Nanobody design against an Actinomycetes carrier domain-containing protein

Target sequence: MTTTEQTEAIRTQVRAYLTEELATPVADDLNIFGAGLANSLFTIQLVTYVERAFGVQVGTDELDEVHFCSVDAITAFVAAKPARSVA

Starting nanobody, numbered sequentially along the chain: QVQLVESGGGLVQAGGSLRLSCAASGIFFMLYEMAWYRQDPGKQRALVARIIDEGNIDYDDSVKGRFTISRDNAKNTVHLQMNSLKPEDTAVYYCNARHLLRDAEYWGQGTQVTVSS

The predicted pose of the binder on its target:
Amino acid sequence: MTTTEQTEAIRTQVRAYLTEELATPVADDLNIFGAGLANSLFTIQLVTYVERAFGVQVGTDELDEVHFCSVDAITAFVAAKPARSVA
Amino acid sequence: QVQLVESGGGLVQAGGSLRLSCAASGIFFMLYEMAWYRQDPGKQRALVARIIDEGNIDYDDSVKGRFTISRDNAKNTVHLQMNSLKPEDTAVYYCNARHLLRDAEYWGQGTQVTVSS
């Protein structure tokens, strides 16, 4: 699977999650915090979802709005994480 | 750098109102439980009110019906509307931020509330 295909798979999965949890379609570049779509409980669930769904750990210094504010931002953040080892 | 800056304290007559505000900077505000604590001379800080979101608000029994906590996530502020104030509400009030996913907690410097009889 190419890097472009991996990134688009991530984007598709994130878009589906946000669409379902927010109960509305969201443009990939929509800032969900700036649009007033997210509260604190949703944001906690979003961070937890990203860690679980993509097998990544979000460092304390990475818990930043810029990484979680949109489909595109979350996708870029996940795609930039180091490759996971496969057993 | 994390900063919590309280404002809105002061001197007020019993039965009056004050609105405390706390401006937060340097944090991802959405990931924090925000709270107001009070400290009486010689005592430990005690919870007055806490908020995660509109569905998760908690008040000390002594302030229920008189105080309202709210947060403005667009401005990174938390507020305490203090109505029907009593002399026993006199204390230093502190803003508190507790991270919901990590082991981090921050305090403001406090604002004095004095309620005269």
């Amino acid at each position: 699977m190419t890097t472009t295909e991996q990134t688009e798979a991530i984007r598709t999965q994130v878009r589906a999650y946000l669409t379902e949890e927010l109960a509305t379609p969201v443009a990939d570049d929509l800032n969900i915090f700036g649009a007033g779509l997210a509260n604190s409980l949703f944001t906690i669930q979003l961070v937890t979802y990203v860690e679980r769904a993509f097998g990544v750990q979000v460092g304390t210094d990475e818990l930043d709005e810029v990484h979680f504010c949109s489909v595109d931002a979350i996708t870029a953040f996940v795609a930039a994480k180091p490759a996971r080892s496969v057993a | 750098q994390v900063q919590l800056v309280e404002s809105g304290g002061g001197l007020v007559q019993a039965g009056g109102s004050l609105r405390l505000s706390c401006a937060a900077s340097g944090i991802f505000f959405m990931l924090y439980e925000m709270a107001w604590y009070r400290q009486d001379p010689g005592k430990q800080r005690a919870l007055v009110a806490r908020i995660i979101d509109e569905g998760n608000i908690d008040y000390d029994d002594s302030v229920k019906g008189r105080f309202t906590i709210s947060r403005d996530n667009a401005k990174n502020t938390v507020h305490l509307q203090m109505n029907s104030l009593k002399p026993e509400d006199t204390a230093v009030y502190y803003c508190n931020a507790r991270h919901l996913l990590r082991d981090a907690e921050y305090w403001g410097q406090g604002t004095q509330v004095t309620v005269s009889s």

All structures and outcomes here were computed from predicted complexes, not measured.

Step 1. F28P+I52E+L100F changed all three binder CDRs. F28 (CDR1) had rested against target F33, T43, L63, D64, E65 and F68, I52 (CDR2) had made a backbone hydrogen bond to target S40, and L100 (CDR3) had touched target I44. The variant ranked far lower than the start and could not be placed reliably. Proline may have removed needed bulk and constrained CDR1.

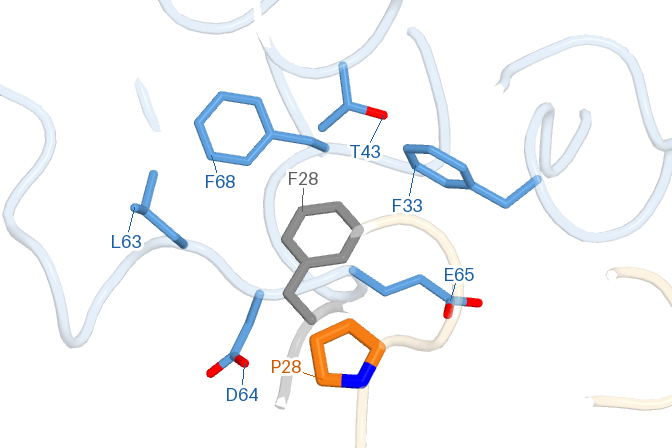
F28P beside target F33, L63 and F68, with the old side chain gray, the new one orange and target residues blue. In every panel, a dashed line is a polar contact in that particular model; the description keeps to bonds found in a majority of the models.

Step 2. F28I+Y32Q replaced the same ring and a CDR1 tyrosine that grazed target S40. It ranked lower. I28 gained a backbone hydrogen bond with target L63 but lost T43, and binder L31, I52 and L100 also lost contacts. The smaller, branched side chain may have shifted the fit.

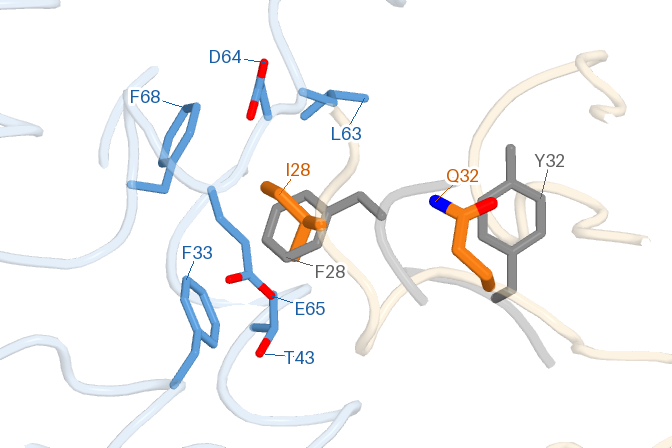
F28I+Y32Q with target F33, T43, L63 and F68.

Step 3. F28H+D53N+R102H also altered D53 (CDR2), at the edge of target N39 and L41, and R102 (CDR3). That arginine had formed a salt bridge with target E51, hydrogen-bonded to the V58 backbone and lain against T60 and L63. The set was predicted to be very harmful, leaving no dependable pose. Histidine probably lacked both arginine's reach and phenylalanine's hydrophobicity.

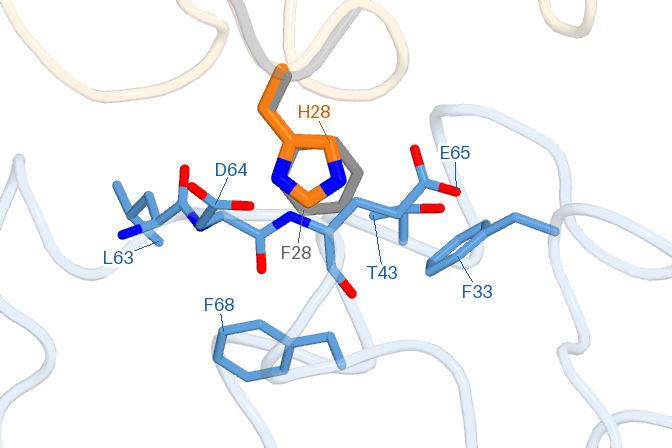
F28H laid onto the earlier design's pose, with target F33, L63 and F68.

Step 4. F28Y+M30Y+Y32S reworked CDR1, where M30 had contacted target F33, N39 and T43 and bonded to S40 through its backbone. It ranked far lower, and its placement was uncertain. The new tyrosines may have crowded the surface around target F33.

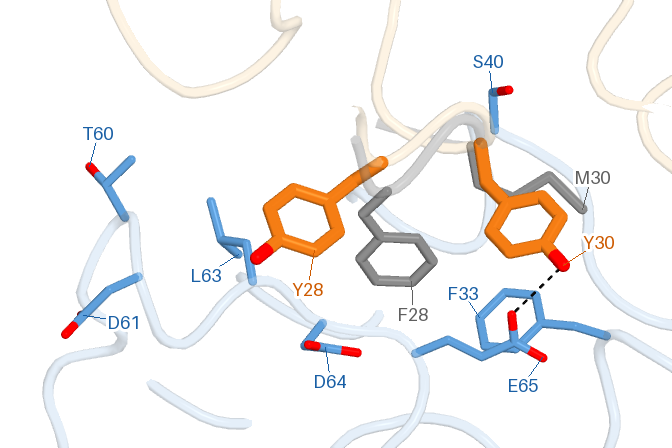
F28Y+M30Y with target F33, S40, L63 and E65.

Step 5. F28Y+L31Y+Y32K paired the same changes of position at 28 and 32 with one at L31, which had nestled against target T43, I44 and L63. The ranking fell steeply and no reliable complex emerged. Bulky, hydroxyl-bearing rings may have suited this largely nonpolar patch poorly.

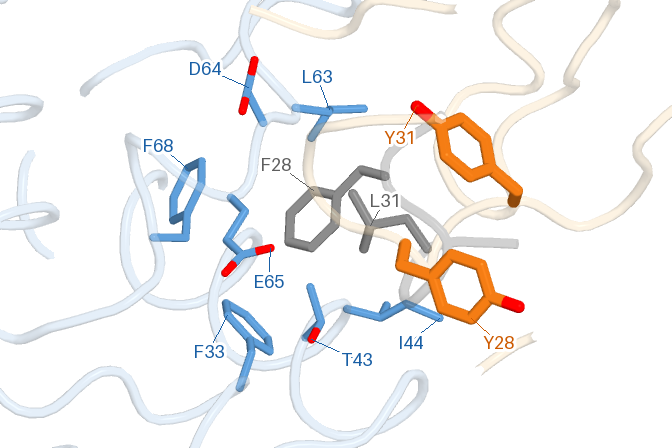
F28Y+L31Y with target F33, T43, I44 and L63.

Step 6. I52V+L100F shortened the binder residue bonded to target S40 and enlarged one on target I44. The pair was predicted to be harmful. V52 lost the hydrogen bond, while F100 still reached only I44 and binder M30 picked up target A38. The larger ring apparently offered little in return.

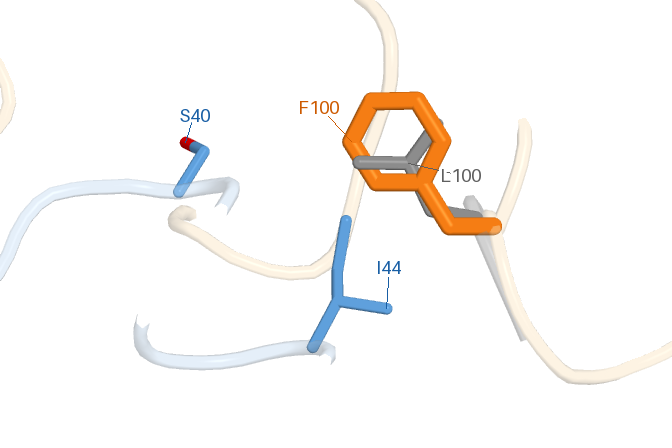
L100F with target S40 and I44.

Step 7. M30L+A104K changed the methionine beside target F33 and a CDR3 alanine with no lasting target contact. It ranked higher and became the current lead. L30 kept methionine's contacts and also packed against target S40. K104 reached target T60, and binder R102 gained a hydrogen bond to it, although I52 lost its bond to S40. A snugger leucine or the added T60 contacts could explain the gain.

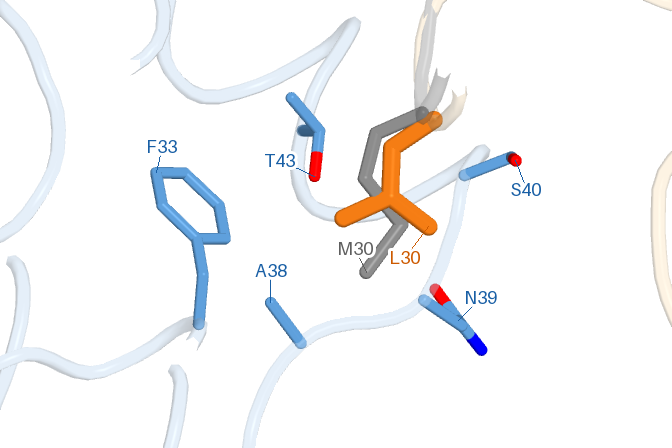
M30L with target F33, N39, S40 and T43.

Step 8. G55R+N56L+K104L altered two CDR2 residues that stood clear of the target, plus the lysine on target T60. The mutations were predicted to be helpful and were carried forward. R55 and L56 made no persistent contact and L104 only brushed T60, so the contacts did not explain the improvement.

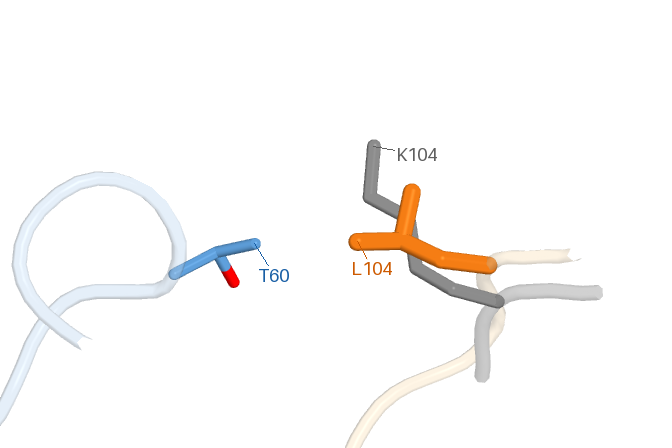
K104L with target T60.

Step 9. L30S+L100I+R102N replaced three contacting residues. In the current lead, L30 spanned target F33, A38, N39, S40 and T43, L100 touched I44, and R102 hydrogen-bonded to V58 and T60 but no longer paired with E51. The variant ranked far lower, with no trustworthy pose. Serine and asparagine were probably too short to preserve those interactions.

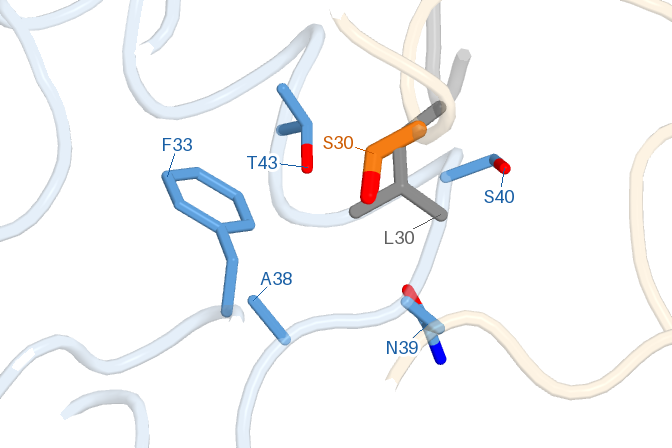
L30S with target F33, A38, N39, S40 and T43.

Step 10. L30M+D103R+L104E restored methionine beside target F33 and changed the charges at D103, which had no stable contact, and L104, which skimmed target T60. This was predicted to be very harmful. M30 kept the backbone bond but lost the packing against target A38 and S40, and neither CDR3 residue gained a partner. The lost packing may have contributed, as may the new charges near the target's acidic T60–E65 stretch.

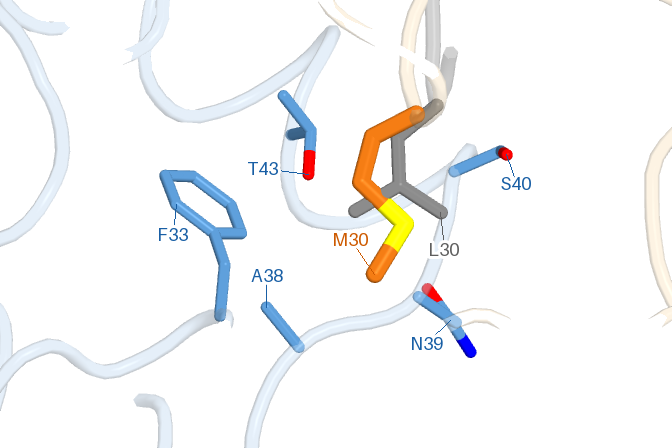
L30M with target F33, A38, N39, S40 and T43.

Step 11. L56F+H99N+D103P changed two residues without firm contacts and H99 (CDR3), on the fringe of target L63. It was predicted to be harmless, ranking about level, and the current lead stayed. F56 reached target L41 and binder L31 reached target V47, but R102 let go of T60. Gains and losses may have cancelled.

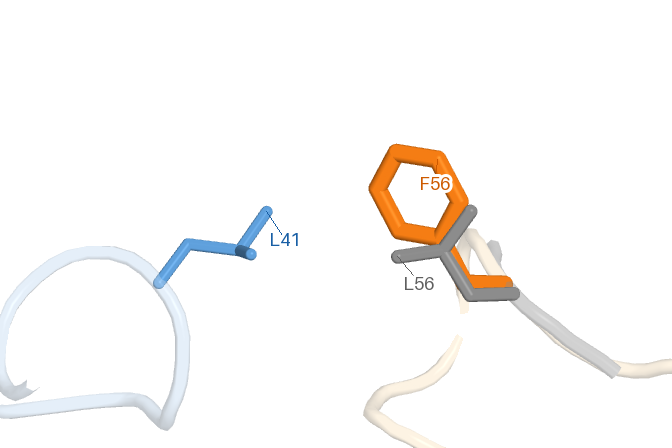
L56F with target L41.

Step 12. E54P+R55E+E105D involved CDR2 and CDR3 residues that had no sustained contact with the target. It ranked higher and became the current lead. The new side chains also stayed clear, but neighboring binder D53 now lay against target N39 and S40 and hydrogen-bonded to the S40 backbone. Proline may have shaped CDR2 so that the aspartate could meet the start of the target's helix, where exposed backbone amides commonly welcome a carboxylate.

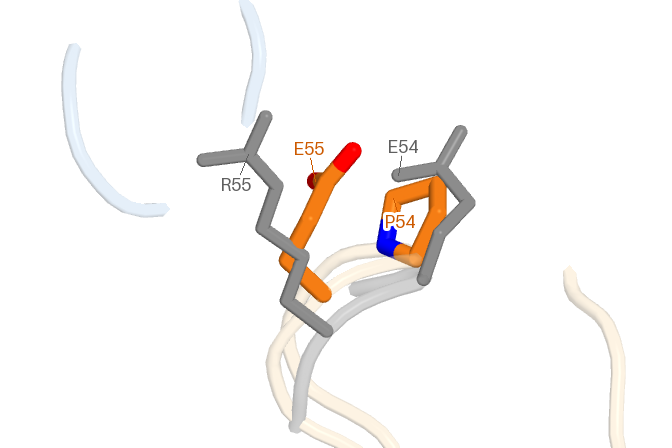
R55E+E54P, with no target residue close enough to be drawn.

Step 13. L31W+H99S+R102E changed the leucine on target T43, I44 and L63, the histidine near L63 and the arginine bonded to V58 and T60. It ranked far below the current lead, and the docking was unreliable. Tryptophan may have been too large, and glutamate could not donate arginine's hydrogen bonds and brought negative charge to an acidic region.

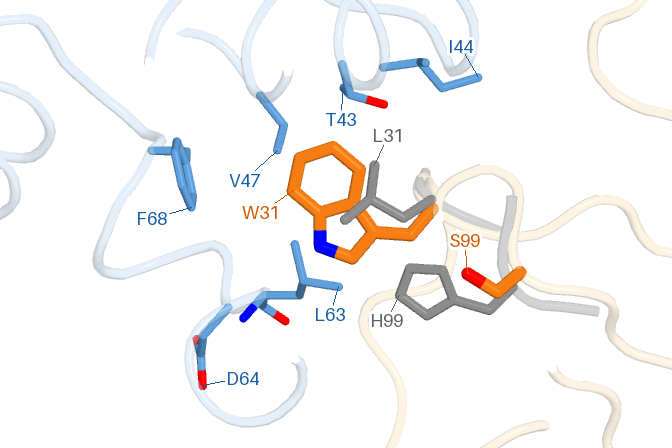
L31W+H99S with target T43, I44, V47 and L63.

Step 14. F28W+P54E+E55D enlarged the ring on target F33, T43, D64, E65 and F68 and changed two noncontacting CDR2 residues. The variant ranked lower. W28 added target V47 and L63, and binder R102 regained the E51 salt bridge, but D53 lost its hydrogen bonds to the target S40 and L41 backbone. This fitted the idea that residues 54 and 55 positioned D53, and left tryptophan's own effect unresolved.

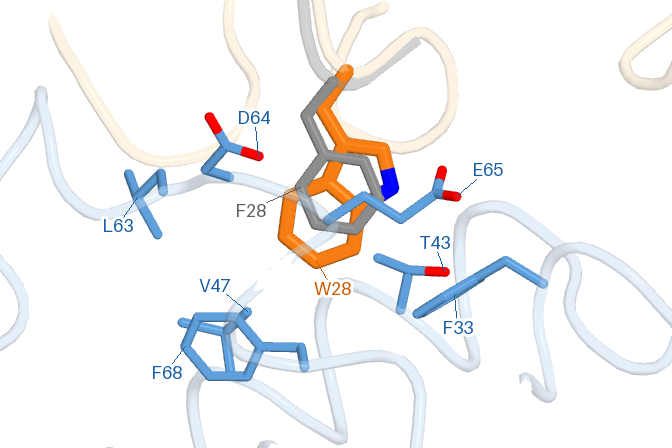
F28W with target F33, V47, L63 and F68.

Step 15. L30N+I52S+D53H replaced the leucine beside target F33, an isoleucine now only grazing S40 and L41, and the aspartate bonded to their backbone. The prediction was strongly harmful. N30 formed hydrogen bonds with target A38 and T43 but packed less widely, H53 scarcely reached S40, and binder L56 lost a contact it had acquired with target L41. The new polar bonds apparently could not make up for these losses.

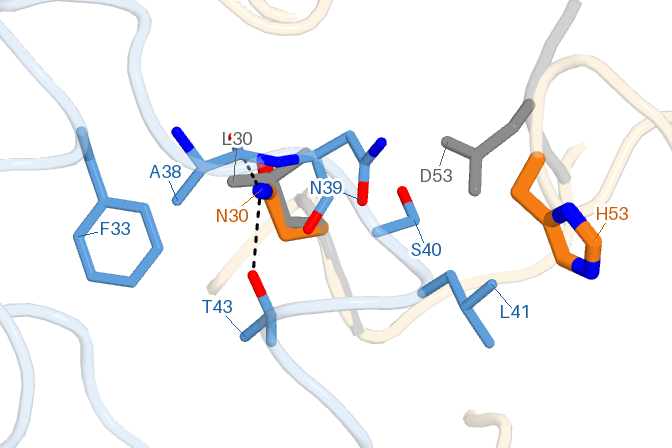
L30N+D53H with target F33, A38, S40, L41 and T43.

Step 16. L30F+D53H+L104I changed the same leucine and aspartate, along with the leucine skimming target T60. It ranked far lower. F30 no longer packed against target S40, H53 disengaged, and binder F28 and L101 lost target F68 and I44, respectively. Losing the carboxylate probably mattered, and the larger ring may have displaced the other loops.

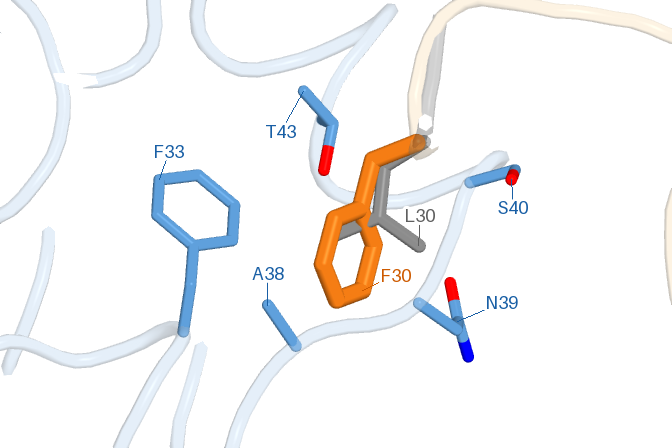
L30F with target F33, A38, N39, S40 and T43.

Step 17. Y32L+L56V+L100F altered binder residues that had brushed target S40, covered L41 and touched I44, respectively. The combination was predicted to be very harmful. L32 and V56 fell out of contact, F100 added no partner, and binder D53 lost its bond to the target L41 backbone. Weaker support around target S40 and L41 was a plausible cause.

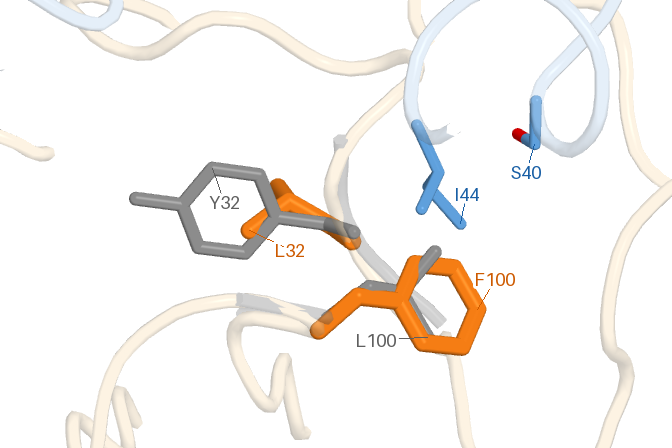
L100F+Y32L with target S40 and I44.

The best design came from step 12 and carried M30L+E54P+G55E+N56L+A104L+E105D relative to the start. It ranked far higher than the start, with a confidently predicted interface.

Final sequence: QVQLVESGGGLVQAGGSLRLSCAASGIFFLLYEMAWYRQDPGKQRALVARIIDPELIDYDDSVKGRFTISRDNAKNTVHLQMNSLKPEDTAVYYCNARHLLRDLDYWGQGTQVTVSS

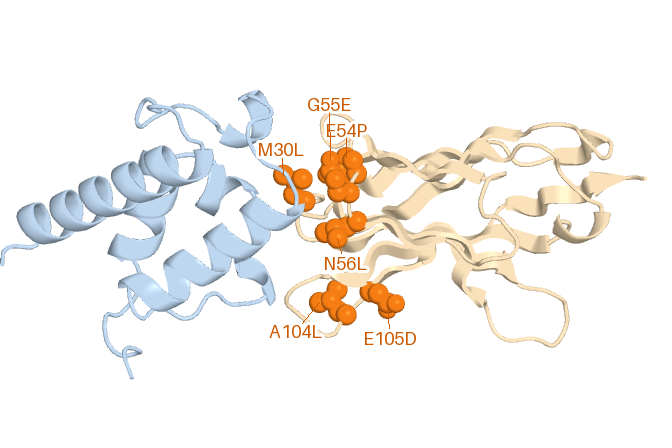
The whole final complex, with the target pale blue, the binder pale orange and side chains that differ from the start as orange spheres.

For this target, the predictions favored nonpolar side chains of moderate size flanked by hydrogen-bonding residues. In CDR1, that meant phenylalanine at 28 against target F33 and F68, leucine at 30 across target F33 and A38–S40, and leucine at 31 on target T43, I44 and L63. In CDR2, it meant aspartate at 53 for the target S40 and L41 backbone, probably positioned by P54 and E55, with L56 covering L41. In CDR3, L100 and L101 covered target I44, L101 also reached V47, and the long hydrogen-bond donor R102 met target V58 and T60.

The predictions disfavored variants that replaced F28, D53 or R102, put polar or aromatic residues at 30, or put large rings at 31 or 100. Every mutation was tried in combination, so these preferences describe patterns across variants and do not isolate single effects.